# Designing an antibody against a winged helix domain

The target is a winged helix DNA-binding domain-containing protein from Betaproteobacteria. The site is a patch of helices and loops that mixes polar, charged and hydrophobic side chains.

Target sequence: MQKNIKLSKNKENSHEIYLRFVNLISALQTSTPIHTLDAIEKELINHIEIQTRNGEQLLVTQLLELNQIASPATLHQRLTRLKTMGLISFKVGTDGRKKFVTTTQKTKRYFTALGKCMMKAVYSAATTKA

The binder is an antibody Fv, made of the variable domains of a heavy chain (HC) and a light chain (LC).

Starting design: VH: EVQLVESGGGLVQPKGSLKLSCAASGFTFSSYLMNWVRQAPGKGLEWVARIQNKKYNYVTYYADSVKDRFTISRDDSQSMLYLQMNNLKTEDTAMYYCVRSQEDYWGQGTSVTVSS VL: DIQMTQSPASLSASVGETVTITCRASGNILLRVAWFQQKQGKSPQLLVYNAKALKDGVPSRFSGSGSGTQYSLKINSLQPEDFGSYYCQHKDISSVTFGGGTKLEIK

Co-folded model of the target and the binder:
Amino acid sequence: MQKNIKLSKNKENSHEIYLRFVNLISALQTSTPIHTLDAIEKELINHIEIQTRNGEQLLVTQLLELNQIASPATLHQRLTRLKTMGLISFKVGTDGRKKFVTTTQKTKRYFTALGKCMMKAVYSAATTKA
Amino acid sequence: EVQLVESGGGLVQPKGSLKLSCAASGFTFSSYLMNWVRQAPGKGLEWVARIQNKKYNYVTYYADSVKDRFTISRDDSQSMLYLQMNNLKTEDTAMYYCVRSQEDYWGQGTSVTVSS
Amino acid sequence: DIQMTQSPASLSASVGETVTITCRASGNILLRVAWFQQKQGKSPQLLVYNAKALKDGVPSRFSGSGSGTQYSLKINSLQPEDFGSYYCQHKDISSVTFGGGTKLEIK
């Protein structure tokens, strides 16, 4: 039976919910790469997944232009690390010259694990403990 | 070649209903997120609704101005996109475009006029 | 939701001139901007996506630029076919927002 969560049912301060989420993330099994991503990698994988869900095609060269995140050299290094971790893959376009970025099933598992931690943080506030 | 052909527009009275259709061809329809965008006469573009593909569980999103009155749906087996419009208002008068989100493919539009 | 403020609302220019249209987002959108052209009586057409990437077949006289909250579309050496309306667009997970549009007219 799935519980419906409403703000009126959760009297706990929302920063306490966030701190529970942080703790749940810290306690996760290492079967996903959650603990190995740095801040730049997290911003990159978030951006790639958001744009993929929006139906956009992403060139590697376009990702290197995210100057608000890091320098092009740093972005390239981090994209290579994400590829090595199996979170993204490169796909050659129909003309053979353009490289597109796609996410993998590991990335789906990464976001699913984060979502489960969010749900647990909120649901633990909805359950009564003595 | 990619084609998007809208139909089902017309003249309708306020509080009436209308169902728009968009026939898609020339691409793998089931792989694409789809949108409806409208343009009132002499005005700018306004997004109306979007529907995800099967990978993202066909999740739907609506502009606040049409929420609870309009329903976007799709039939991947027939490559069709739909917009059911209920409780129509004069401000819904516009050209309605079927739009594929990954590329620059817009239908020609179908005209909806809501007038007493 | 992110708001997109597009300027100018209208612009007059001659063939051969260079023009710039801008959009300001109410928050950082990380290059998640597209630009569309709509010629009178026609459907809109994509020019630029991901802020700076030209759609295949779009002339190189069009260019996108910007970062953070401010983005621009530049049209060098205007041609007669470039006159019409231009719109910026931002997409998030749940919604799509267009700028108010810029009507580019022959001076």

Binder residues carry an HC or LC label, and unlabelled residues belong to the target. Numbering runs sequentially along each chain. Every structure and change in binding here comes from computation, not experiment. Each variant is made from the current lead and compared with it.

## 1. LC K to N at position 52

LC K52, in CDR-L2, only grazes the target's E65. Would you rate a substitution to N as positive, negative or null for affinity?

Prediction: Negative, most likely, and strongly so. The starting design remains the lead.

The variant cannot be placed reliably on the target. Lysine may offer a longer-range attraction to E65, but so slight a contact hardly explains the size of the loss.

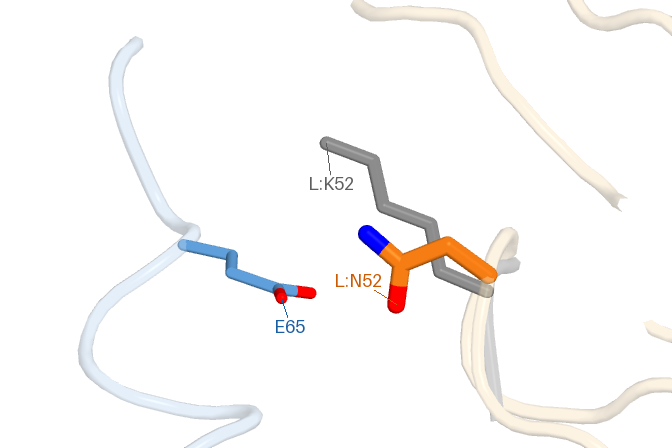
LC K to N at position 52, overlaid on the earlier design's pose, with the old side chain gray, the new one orange and the target's E65 blue. Here and below, any dashes link polar atoms that lie close in one sampled model; some don't hold up in repeat predictions, and the text doesn't count them.

## 2. LC L to R at position 31

LC L31, in CDR-L1, rests against E65 and L66. Assuming the R variant were built, would it beat the current lead at binding the target?

Prediction: Probably not; it would fall short. Leucine stays.

No dependable model of the complex emerges. Arginine could in principle pair with E65, but leucine's hydrophobic fit against L66 seems to matter more.

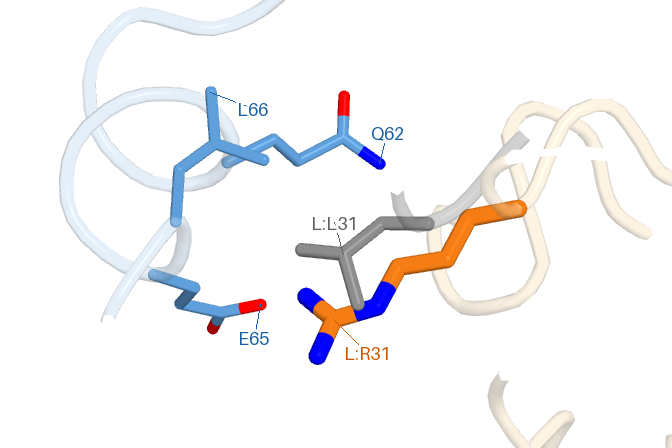
LC L to R at position 31, with the target's Q62, E65 and L66.

## 3. HC Y to S at position 56

HC Y56, in CDR-H2, lies against R53. Is the S variant better, worse or the same as the current lead for binding?

Prediction: Far worse. The lead is unchanged.

The variant's binding geometry is uncertain. Serine, small and neutral, probably gives up the ring's contact with R53 and offers nothing in exchange.

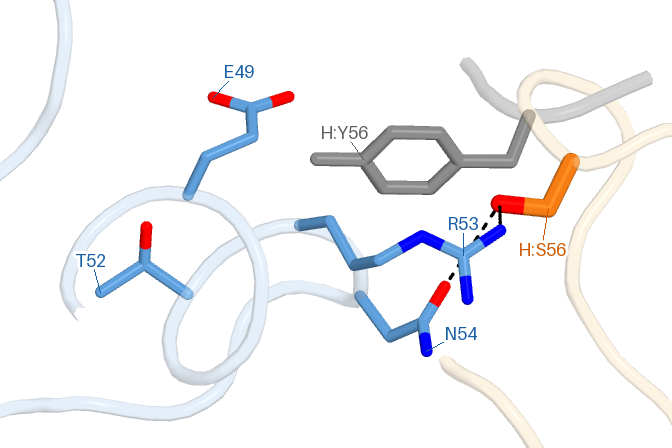
HC Y to S at position 56, with the target's E49, T52, R53 and N54.

## 4. HC Y to D at position 56

The same tyrosine beside R53 now becomes aspartate. Is that positive, negative or null for affinity?

Prediction: Positive, most likely. This variant becomes the current lead.

HC D56 stays against R53 and forms a salt bridge with it. Elsewhere, HC Q102 meets Q57, while HC R50 loses its hydrogen bond to N54. Given the serine result, the benefit probably comes from complementary charge rather than smaller size.

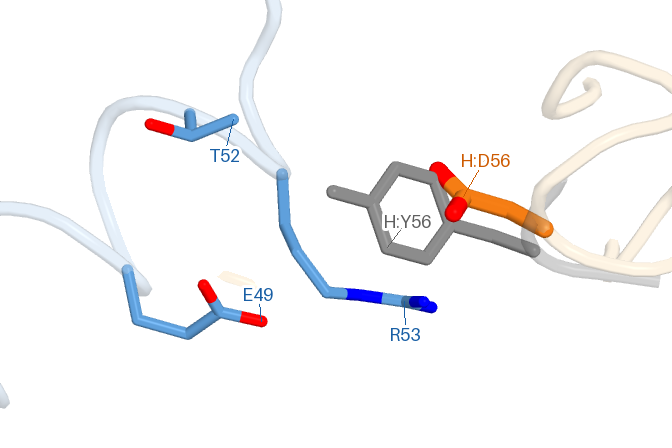
HC Y to D at position 56, with the target's E49, T52 and R53.

## 5. LC R to L at position 32

LC R32, in CDR-L1, hydrogen-bonds to H47 and lies across H47, I50 and Q51. Would a variant with L here outbind the current lead?

Prediction: Probably not; it would fall far short. Arginine is kept.

The new contacts cannot be assigned with confidence. Leucine's side chain makes no hydrogen bonds and probably lacks the reach to cover this stretch of helix.

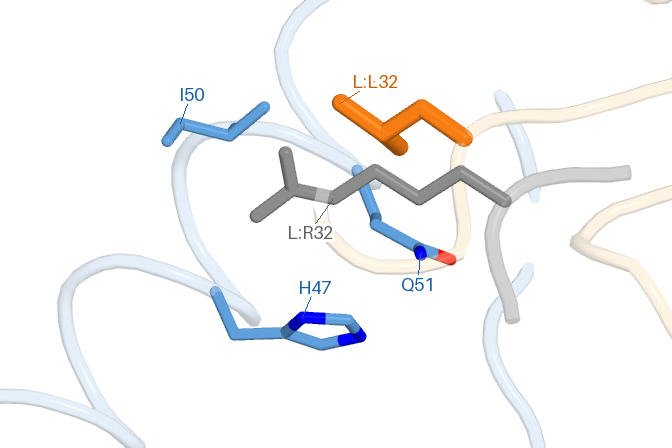
LC R to L at position 32, with the target's H47, I50 and Q51.

## 6. LC D to E at position 56

LC D56, in CDR-L2, forms a salt bridge with K98. Does the E variant bind better than the current lead, worse or the same?

Prediction: About the same. The substitution is not carried forward.

Glutamate keeps the salt bridge, suggesting that this position accommodates either length of acidic side chain.

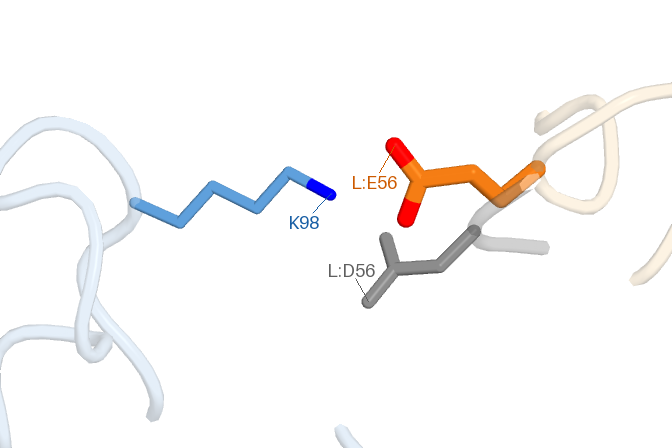
LC D to E at position 56, with the target's K98.

## 7. LC N to Y at position 50

LC N50, in CDR-L2, hydrogen-bonds to Q51 and the backbone of Q57. How would you rate Y for affinity: positive, negative or null?

Prediction: Positive, most likely. LC Y50 joins HC D56 in the current lead.

Tyrosine hydrogen-bonds to H47 and settles against H47, L58 and Q62. Hydrogen bonds also appear from HC Q102 to the G55 backbone and from LC R32 to Q51. The LC D56 salt bridge disappears, as do the contacts of HC Q102 with Q57 and LC I93 with I50. A ring that covers more surface while keeping a polar tip plausibly outweighs those losses.

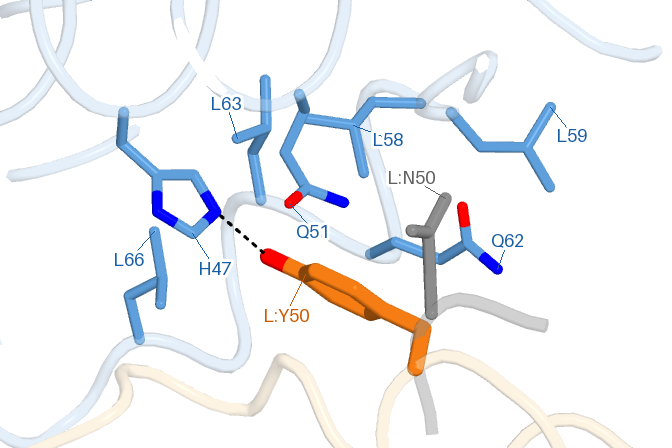
LC N to Y at position 50, with target residues including H47, Q51, L58 and Q62.

## 8. LC I to D at position 93

LC I93, in CDR-L3, leans on R53. If the D variant were made, would it bind more tightly than the current lead?

Prediction: Probably not; it would be much weaker. The lead stands.

LC D93 forms a salt bridge with R53, but isoleucine's packing is gone. The bridge may not repay the cost of stripping water from a carboxylate, especially as R53 already has a partner in HC D56.

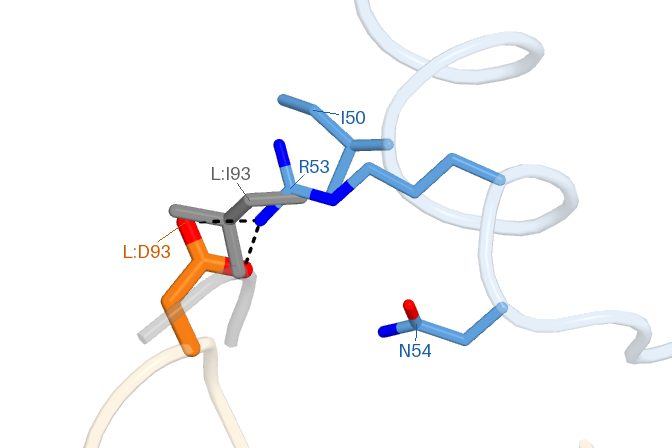
LC I to D at position 93, with the target's I50, R53 and N54.

## 9. LC L to T at position 31

LC L31 still sits against E65 and L66. Is binding better, worse or the same with T in its place?

Prediction: Far worse. The current lead keeps leucine.

Threonine only brushes L66. Neighbouring LC L30 loses I69, and HC Q102 trades its hydrogen bond to G55 for contact with Q57. Together with the arginine variant, this suggests a need for a hydrophobic side chain with leucine's reach.

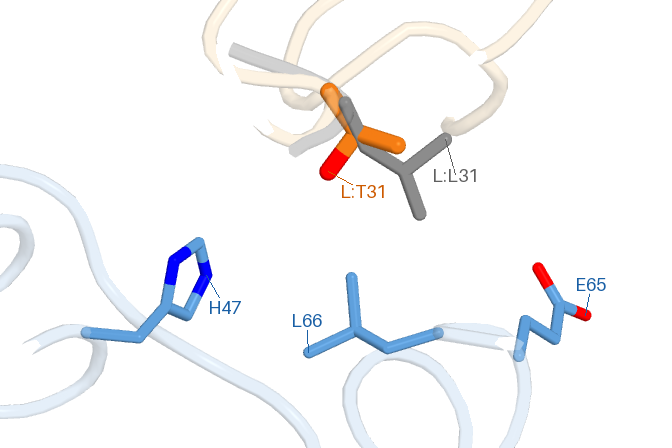
LC L to T at position 31, with the target's H47, E65 and L66.

## 10. LC D to N at position 92

LC D92, in CDR-L3, has only marginal contact with N54. Would you call N positive, negative or null for affinity?

Prediction: Null, most likely. Aspartate remains.

Asparagine is just as peripheral, and HC Q102 loses its hydrogen bond to the G55 backbone. The charge here appears to contribute little.

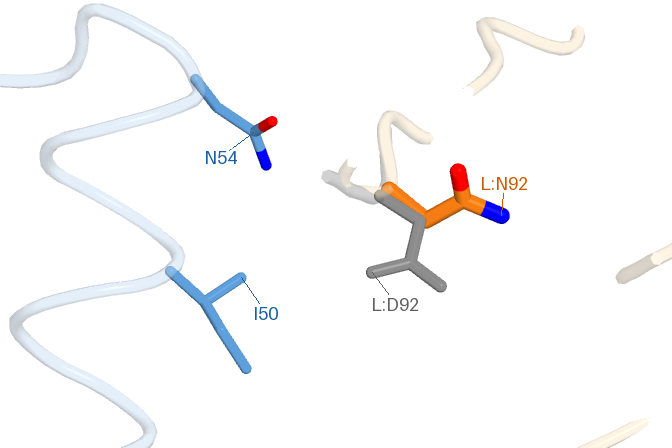
LC D to N at position 92, with the target's I50 and N54.

## 11. HC S to T at position 101

HC S101, in CDR-H3, scarcely reaches G55. Assuming the T variant were built, would it beat the current lead?

Prediction: Probably not; they'd be about even. Serine stays.

Threonine makes fuller contact with G55, while LC K91 loses its hydrogen bond to the N54 backbone. These changes may cancel, or both may be minor.

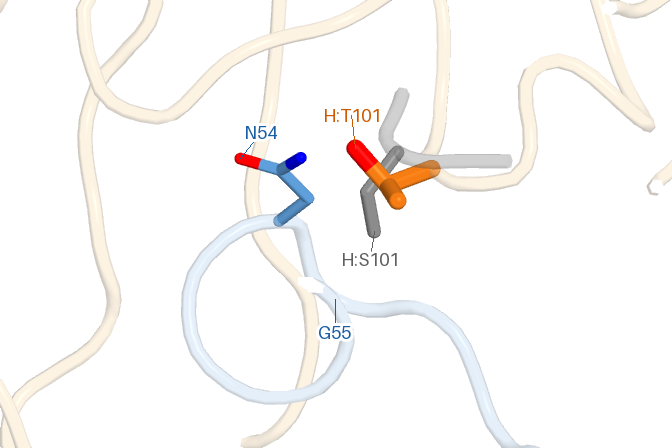
HC S to T at position 101, with the target's N54 and G55.

## 12. LC L to V at position 30

LC L30, in CDR-L1, touches I69. Is the V variant a better, worse or equal binder compared with the current lead?

Prediction: Worse. It is set aside.

Valine contacts H47 instead, and LC L31 loses its hold on E65 and L66. HC Q102 also exchanges its G55 hydrogen bond for contact with Q57. The shorter, beta-branched side chain may shift CDR-L1 away from the hydrophobic patch.

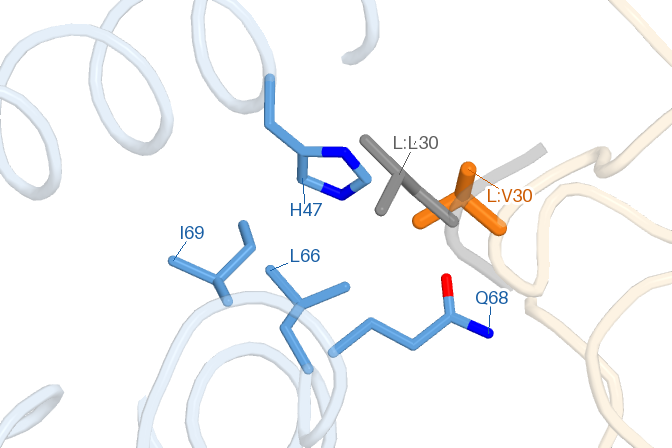
LC L to V at position 30, with the target's H47, L66, Q68 and I69.

## 13. LC L to R at position 30

That same leucine against I69 now becomes arginine. Is the effect on affinity positive, negative or null?

Prediction: Null, most likely. The current lead is retained.

LC R30 leaves I69 for a salt bridge with E43, and LC I93 regains I50. Unlike valine, arginine preserves the contacts of LC L31, which may help make this an even trade.

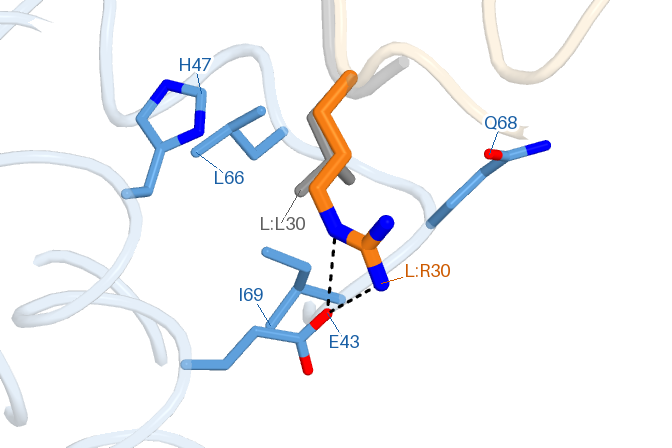
LC L to R at position 30, with target residues including E43, L66 and I69.

## 14. LC K to P at position 91

LC K91, in CDR-L3, lies against N54 and E56, with a hydrogen bond to the N54 backbone and a salt bridge to E56. Would the P variant outbind the current lead?

Prediction: Probably not; it would trail by a wide margin. Lysine is kept.

Proline retains only a faint touch on N54, and LC I93 loses R53. HC E103 no longer sits close to the like-charged E56, but any relief seems too small to replace lysine's interactions. Proline may also distort the loop.

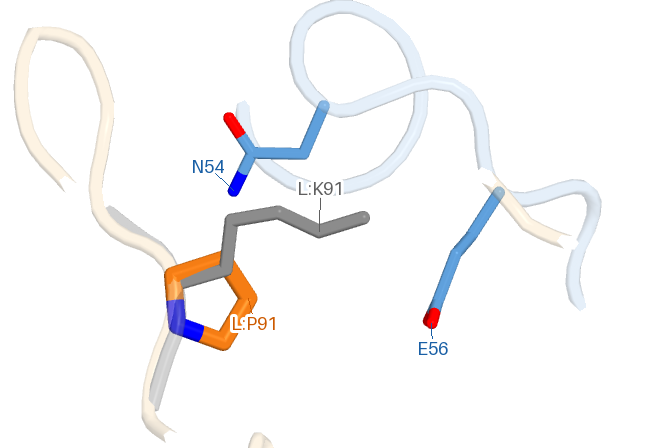
LC K to P at position 91, with the target's N54 and E56.

## 15. LC I to N at position 93

In the current lead, LC I93 rests on R53. Is the N variant better, worse or the same for binding?

Prediction: Better. It becomes the current lead.

LC N93 fits against both I50 and R53. The LC D92 backbone gains a hydrogen bond to N54, HC R50 meets N54, and LC L30 reaches L66, though LC R32 loses its hydrogen bond to Q51. Since the similarly sized aspartate fares so poorly, this spot seems to welcome a compact polar group but not a negative charge.

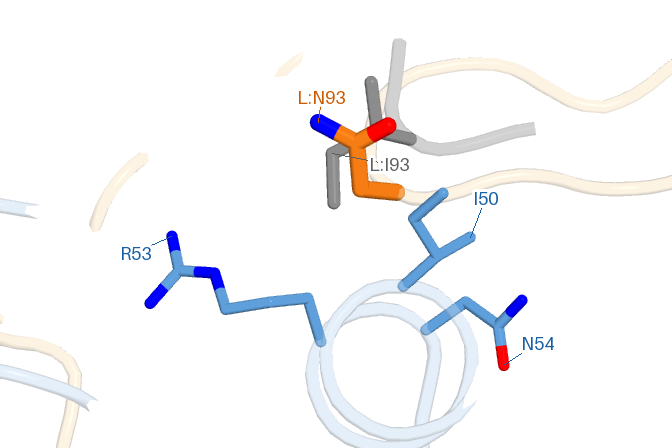
LC I to N at position 93, with the target's I50, R53 and N54.

## 16. HC Q to D at position 52

HC Q52, in CDR-H2, hydrogen-bonds to the backbone of R53. Would you rate D as positive, negative or null for affinity?

Prediction: Strongly negative, most likely. Glutamine stays.

Aspartate replaces that hydrogen bond with a salt bridge to R53. LC Y50 gains contact with Q51, but HC L33 loses G55, HC R50 loses N54, and the framework residue HC Y61 loses its hydrogen bond to R53. The shorter acid, unable to donate a hydrogen bond as glutamine can, may unsettle the surrounding HC contacts.

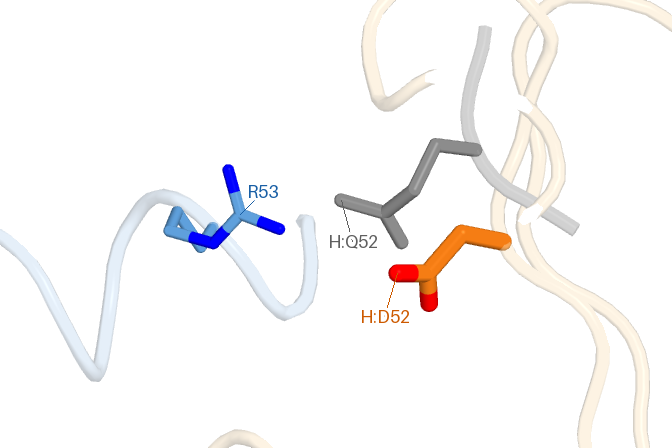
HC Q to D at position 52, with the target's R53.

## The resulting design

The best design overall is variant 15, which combines HC Y to D at position 56, LC N to Y at position 50 and LC I to N at position 93. It is predicted to bind far better than the starting design, and its interface is modelled with confidence.

Final design: VH: EVQLVESGGGLVQPKGSLKLSCAASGFTFSSYLMNWVRQAPGKGLEWVARIQNKKDNYVTYYADSVKDRFTISRDDSQSMLYLQMNNLKTEDTAMYYCVRSQEDYWGQGTSVTVSS VL: DIQMTQSPASLSASVGETVTITCRASGNILLRVAWFQQKQGKSPQLLVYYAKALKDGVPSRFSGSGSGTQYSLKINSLQPEDFGSYYCQHKDNSSVTFGGGTKLEIK

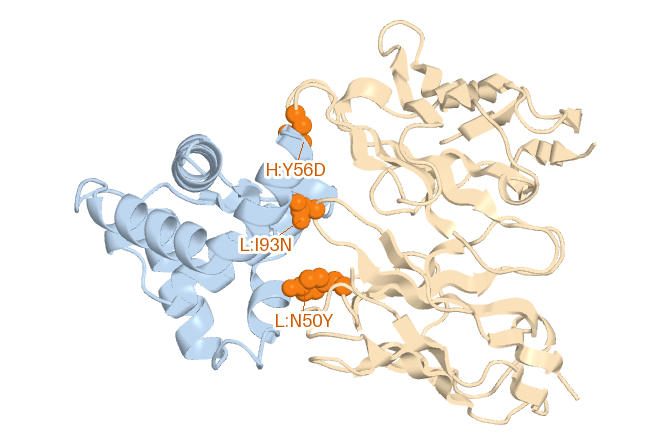
The whole final complex, with the target pale blue, the binder pale orange and the side chains that differ from the start as orange spheres.

## What this target wants

Around the target's R53, N54 and E56, the predictions favor aspartate at HC 56, neutral amides at HC 52 and LC 93, and lysine at LC 91. Around H47, they favor large side chains that both pack and hydrogen-bond: arginine at LC 32 and tyrosine at LC 50. Along E65, L66 and I69, they favor leucine at LC 31, supported by leucine or arginine at LC 30. Lysine is also preferred to asparagine at LC 52, for less clear reasons.

Conservative substitutions at LC 56, LC 92 and HC 101 make little predicted difference. The predictions argue against short, beta-branched residues at LC 30 and 31, arginine at LC 31, leucine at LC 32, serine at HC 56 and proline at LC 91. They also discourage adding an acid merely because R53 is near. Aspartate forms a modelled salt bridge with it from HC 52, HC 56 and LC 93, yet is favored only at HC 56, where it also preserves the old residue's contact.